A nanobody against a DUF721 domain-containing protein from Thiomonas

The starting design is a 120-residue nanobody (VHH) that sits against a mostly helical face of the target, a DUF721 domain-containing protein from Thiomonas. All structures and outcomes here are model predictions, not laboratory measurements.

Target: MRAINSHARNDRFSLLLHREAAGAVARDEALLVRAEAILRSWKQSNGINACRDWDEWLSLIARGPSVVVQVMVSEDEYATRLRQSSPFSVLVPPRKRWALLKEAKHEQGAA

Starting design: QVQLQESGGGLVQAGGSLRLSCAASGSIKNAILAGWYRQAPGKQRELVAAITISGYKVYANSVKGRFTISRDNAANTVYLQMNSLKPEDTAVYYCNVLMLLSPRGVEDYWGQGTQVTVSS

This is the structural model for those sequences.
């Protein structure tokens, strides 16, 4: 039970982070260049142990910002899984990340 | 603690060329992204060109074919070769270096900017 509740809280936090990042991408598509650089650095550092979801993110980035934003904010299982490996959470400023974490914890307690 | 210093800006006639340099006070060999942004008066800062740690290059559509980004990690320097300059390229050009400090954190370093003015 606690693992299930922890995953729901983490998924909610991840969604809130990606809503913030999606707004940033919509305002400045250059954020995708930074996301791509992070993904490629992670792949290089991990070699054959690299996460396959990183290649999926690179594929989405290559298709353009609209596709990326759609996945970032989607509530389906595919998007929820991809957000666990996302470069975009790293690009959200720390102060904003902490505020969104507190929001996700408050919502969990209310639910 | 990396400081970035741009140089090579100035006044040039349309059709001319300039080469911008961005010297870093420390190593940039591990910078996952280095790039040039520009900001014209009354406009938002925009990406001009970026180059990844592996050498992959990205350009704004407005500068493709005219500008070339490169990096020299041994010299801790990023370059922007600007050819066939147009009046609409007039802006302050800023150097940027992105460092990945941990899986959860990045740090940006920015130069103070250099003015490029292209007269008709």

Numbering is sequential along each chain, not by an antibody scheme. In the binder's CDR1, I32 rests on target A37, I38 and S41, and L33 on target V33, R34 and A37. Framework L47 covers target A30 and V33, and CDR2's V58 also meets V33. CDR3 surrounds target R34 with a hydrogen bond from N96, a salt bridge from D108 and nonpolar contact from L98. Further along that loop, V106 lies against target V90, and R104 has a backbone hydrogen bond with target R97. All edits are to the binder, each made on the best design so far.

Candidate 1. With Y56D+L98E, predicted binding goes down sharply. Y56 in CDR2 only grazed target E36, and L98 in CDR3 lay against target R34; now the binder cannot be placed reliably. An aspartate may be repelled by E36, and a glutamate gives up leucine's nonpolar surface, but the two effects cannot be separated.

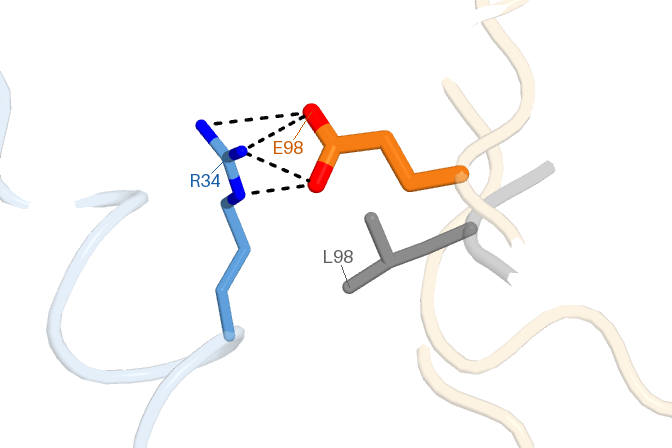
L98E beside target R34, with the old side chain in gray, the new one in orange and the target in blue. Each close-up shows one of several predicted models, with close polar atoms joined by dashes; the discussion ignores those that don't recur across predictions.

Candidate 2. The V58P+R104K variant is predicted to bind more loosely. Proline in CDR2 keeps only a trace of valine's contact with target V33. In CDR3, the backbone hydrogen bond with target R97 gives way to K104 brushing target V90, and binder I32 loses target A37. Either edit could be responsible.

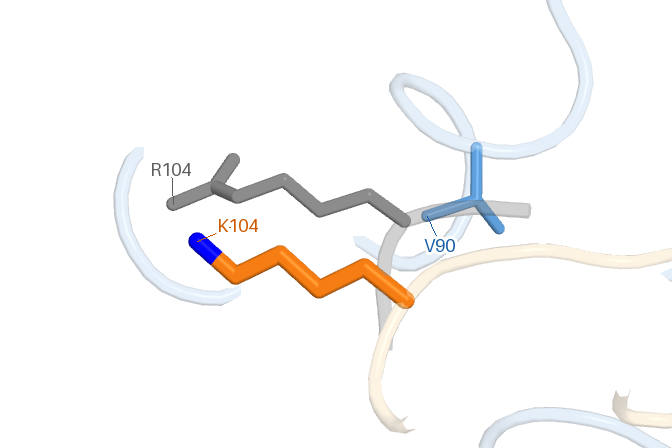
R104K with target V90.

Candidate 3. When I32V+L100F is introduced, predicted binding declines. V32 keeps isoleucine's partners, target A37, I38 and S41. F100 in CDR3 settles against target S41 and W42, which leucine only skimmed. Elsewhere, binder Y37 gains a hydrogen bond to target R34, T52 meets target A37, and V106 meets target I38. These added contacts do not explain the decline.

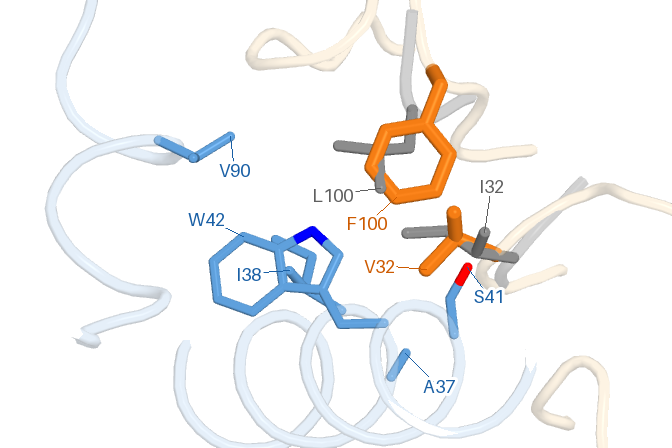
I32V and L100F with target A37, I38, S41, W42 and V90.

Candidate 4. Make L33I+L98N, and computed binding drops steeply. Both leucines lay against target R34, with L33 also covering target V33 and A37, and no dependable binding mode remains. One edit changes shape and the other adds polarity, so either might disturb this patch.

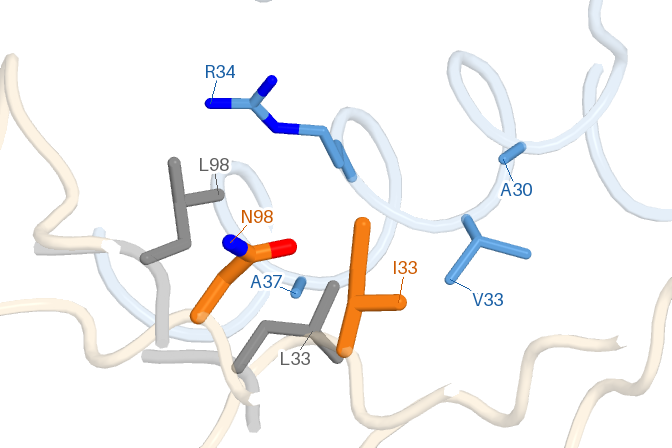
L33I and L98N with target A30, V33, R34 and A37.

Candidate 5. The L100N+R104E design is expected to hold the target more loosely. Neither new CDR3 residue keeps a lasting contact, so L100's light touch on target S41, W42 and V90 and the backbone bond with target R97 both go. The binder shifts: its Y37 bonds to target R34 and its Y56 meets target R40, but I32, L33 and L47 lose target A37, V33 and A30, respectively. That lost nonpolar contact may outweigh the gains.

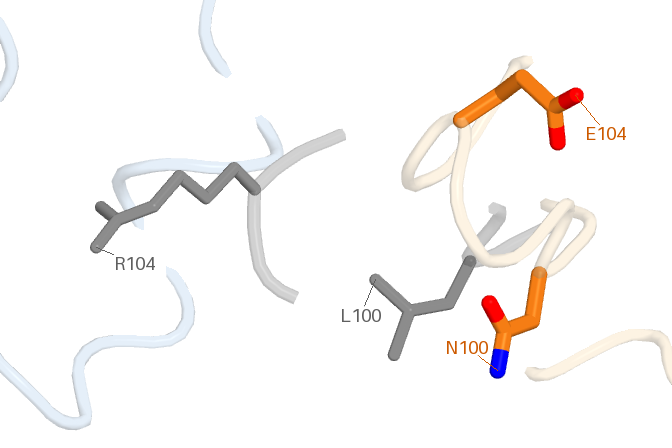
R104E and L100N, with the old binder laid onto the new pose and no target residue near enough to draw.

Candidate 6. With L33I alone, predicted binding declines severely. The CDR1 leucine fitted against target V33, R34 and A37, whereas the isoleucine variant has no trustworthy placement. Isoleucine is the same size but branches nearer the backbone, so shape appears to matter here. This edit would be enough to account for candidate 4.

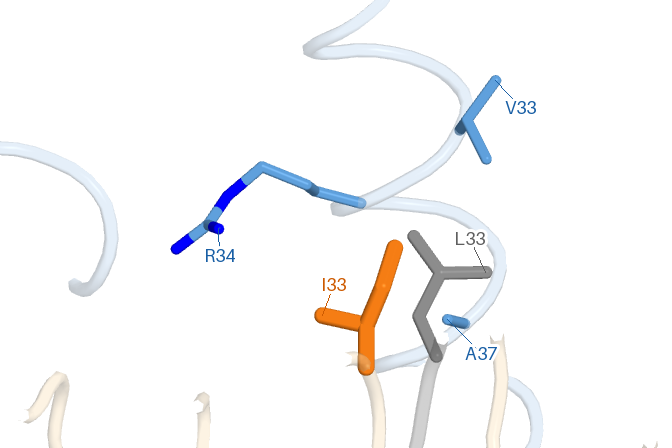
L33I with target V33, R34 and A37.

Candidate 7. If L33V+R104Y is made, modelled binding goes down. Of leucine's partners, the shorter valine only brushes target A37. Y104 grazes target V90 in place of the backbone bond with target R97, the binder shifts, and its I32 loses target A37. This fits a need for leucine's shape at binder position 33, though R104Y may contribute.

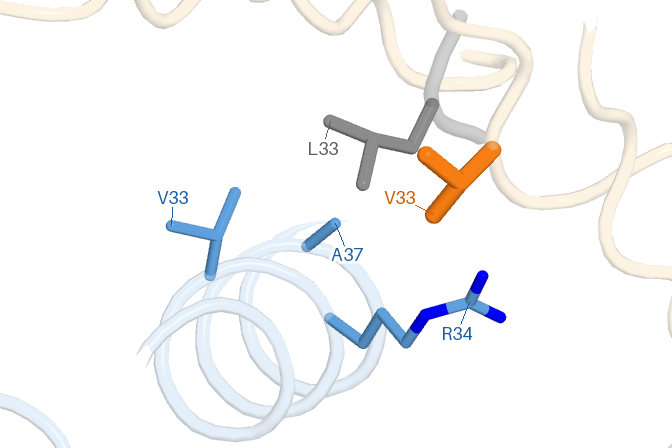
L33V with target V33, R34 and A37.

Candidate 8. The I32L+L98I variant is predicted to bind far more loosely. I32 rested on target A37, I38 and S41, and L98 on target R34; after the swap, the docking is uncertain. Both side chains remain equally large and nonpolar, which points to branching at one position or both.

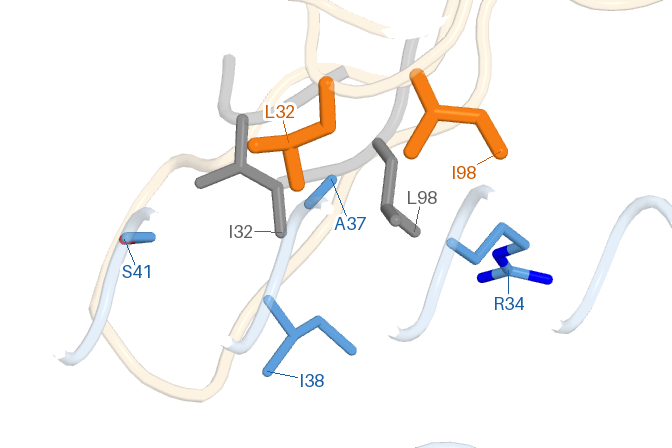
I32L and L98I with target R34, A37, I38 and S41.

Candidate 9. When N96W is introduced, predicted binding deteriorates greatly. The CDR3 asparagine made a hydrogen bond to target R34, and with tryptophan no convincing complex forms. The bulky ring lacks an oxygen to accept that bond and probably crowds the arginine.

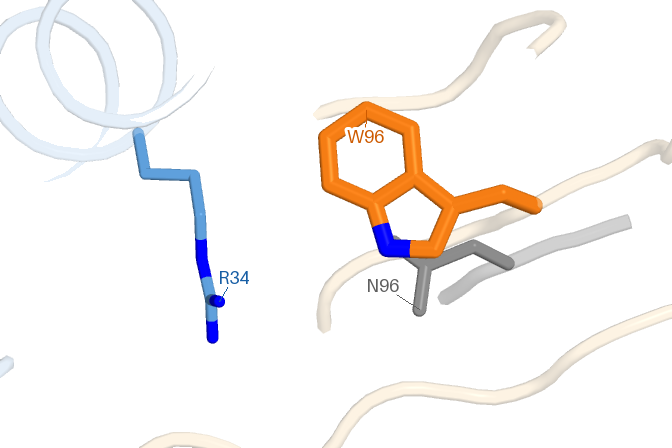
N96W with target R34.

Candidate 10. Make L33Y, and computed binding falls sharply. Leucine's fit against target V33, R34 and A37 is lost, with no reliable arrangement replacing it. A larger aromatic residue serves no better than isoleucine or valine, suggesting a space closely matched to leucine.

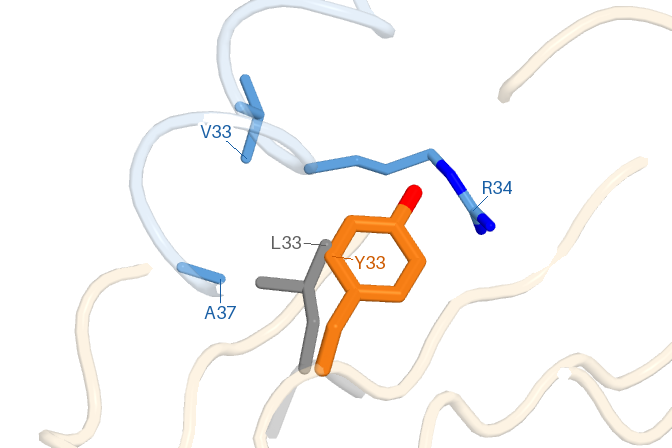
L33Y with target V33, R34 and A37.

Candidate 11. The T52M variant is predicted to bind more tightly. The CDR2 threonine had no consistent partner, while methionine lies against target E36 and A37, and binder V106 gains target I38. The longer, flexible side chain plausibly reaches nonpolar helix surface that threonine left uncovered. This becomes the best design so far.

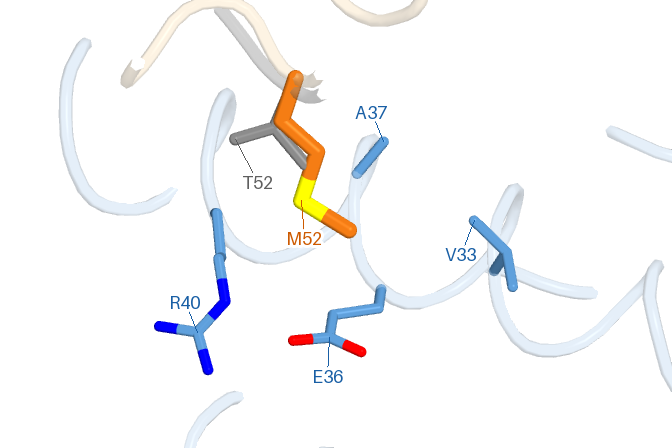
T52M with target V33, E36, A37 and R40.

Candidate 12. With L98P introduced, predicted binding declines steeply. Leucine's contact with target R34 goes, and the binder has no dependable position. Proline offers less reach and constrains the backbone, which may displace the nearby CDR3 residues that also hold R34.

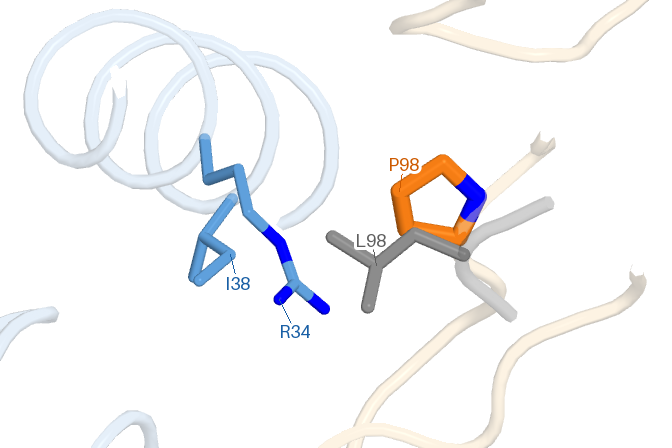
L98P with target R34 and I38.

Candidate 13. If N30F+M52D is made, modelled binding goes down. Binder position 30 in CDR1 makes no lasting contact as either residue. D52 gives up methionine's contact with target E36 and A37 and only grazes target R40. A short acid near E36 is the likelier cause, although it is not tested alone.

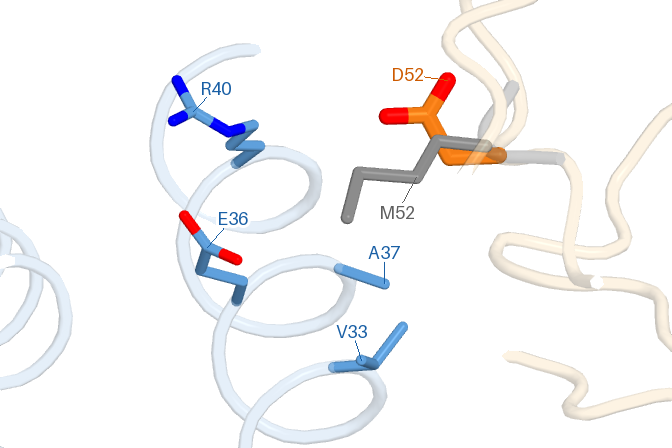
M52D with target V33, E36, A37 and R40.

Candidate 14. The Y56K variant is expected to bind more tightly. The CDR2 tyrosine has no stable contact in the T52M design, whereas lysine forms a salt bridge with target E36. It also comes close to the positive target R40, but the attraction seems to outweigh that repulsion. Y56K joins T52M in the best design so far.

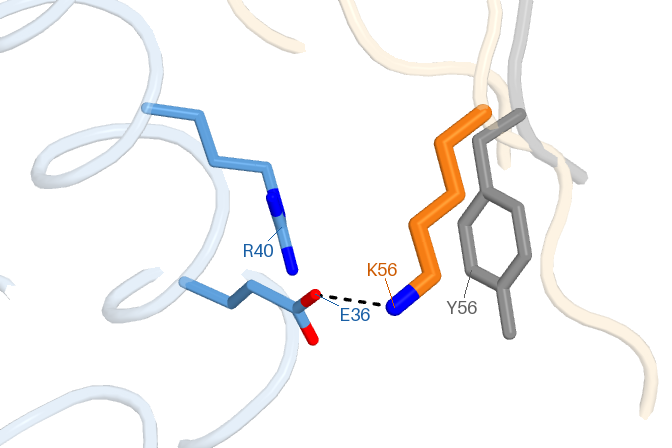
Y56K with target E36 and R40.

Candidate 15. When L98F is introduced, predicted binding holds steady. Phenylalanine keeps target R34 and extends to target I38 and L91. Binder I32 picks up target A37, which it was not holding in the best design so far, while V106 loses target I38. The ring may be trading one contact for another, and the edit is not kept at this step.

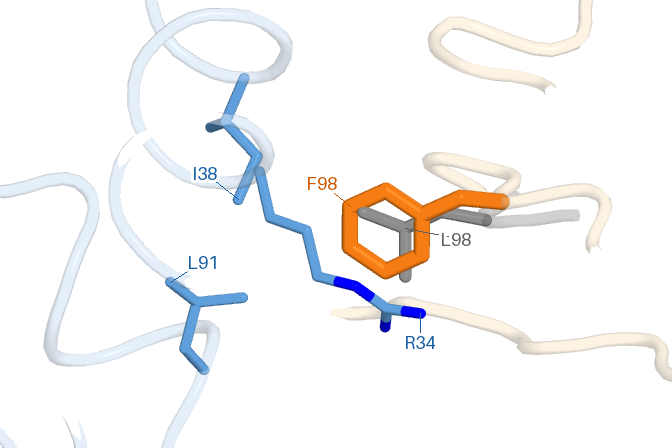
L98F with target R34, I38 and L91.

Candidate 16. Make A34M+L98F, and computed binding goes up. F98 lies against target R34 and I38, binder I32 again gains target A37, R104 settles on target V90, and V106 loses target I38. Since L98F alone was neutral, A34M appears to make the difference, by itself or together with the ring. Binder position 34 in CDR1 has no lasting target contact before or after, so any effect is probably indirect, perhaps through support of the loops. Both edits are carried forward.

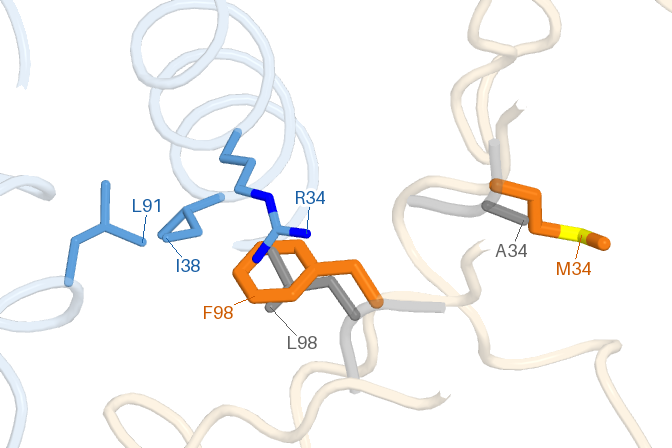
L98F and A34M with target R34, I38 and L91.

Candidate 17. The R104E+D108V variant is predicted to bind much more loosely. E104 leaves target V90 and only skims target P94 and R97. V108 still touches target R34 but cannot form aspartate's salt bridge. Binder N96 also loses its hydrogen bond to R34, and P103 its backbone bond with target W42. Losing the polar hold on R34 is a plausible cause, but R104E may share the blame.

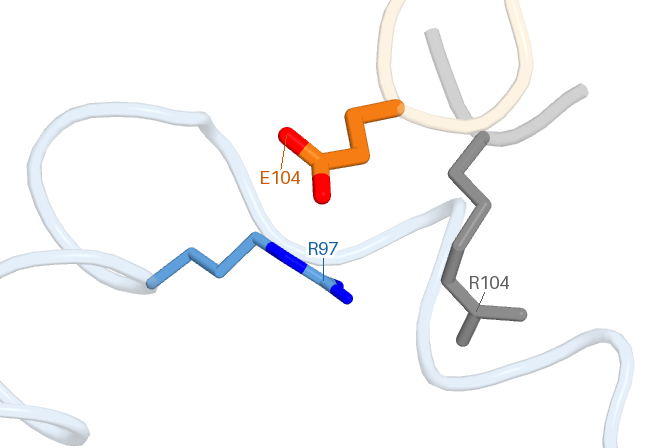
R104E with target R97, the old binder laid onto the new pose.

Candidate 18. With V58S introduced, predicted binding is about unchanged. Serine in CDR2 touches target V33 as valine did, suggesting that this contact tolerates a small polar residue. V58 is retained.

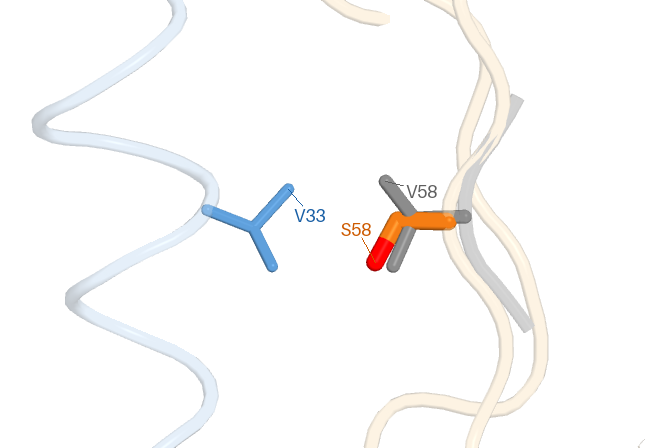
V58S with target V33.

The best design overall is candidate 16, which carries A34M+T52M+Y56K+L98F. It is predicted to bind far better than the starting design, and its interface is modelled with confidence.

Final design: QVQLQESGGGLVQAGGSLRLSCAASGSIKNAILMGWYRQAPGKQRELVAAIMISGKKVYANSVKGRFTISRDNAANTVYLQMNSLKPEDTAVYYCNVFMLLSPRGVEDYWGQGTQVTVSS

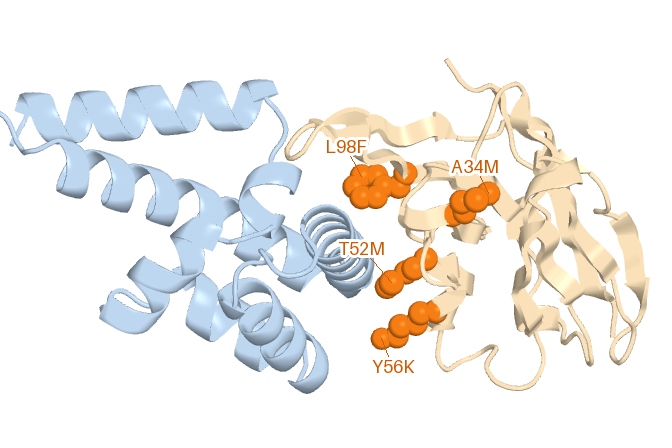
The final complex, with the target in pale blue, the binder in pale orange and side chains that differ from the start as orange spheres.

The predictions favor a binder that fits closely along the target helix from A30 to S41 and surrounds target R34. Around that arginine, they favor a small hydrogen-bond acceptor at binder position 96, an acid at 108, and leucine or phenylalanine at 98, with phenylalanine paired with M34 in the best design. Binder position 33 needs leucine among the residues tried. I32 and L47 supply further nonpolar cover, while R104 and V106 rest on target V90 and the P103 backbone bonds with target W42. The predicted gains in CDR2 come from a long nonpolar side chain at 52, over target E36 and A37, and a positive one at 56, facing E36. Position 58 accepts valine or serine.

The predictions argue against isoleucine or tyrosine at binder position 33, tryptophan at 96 and proline at 98. Acids at 52, 56, 98 or 104, and removal of the acid at 108, also look unfavorable, though these are seen only in paired edits. Extra contacts alone do not ensure better predicted binding; the favored edits extend the interface while preserving the fit around target V33, R34 and A37.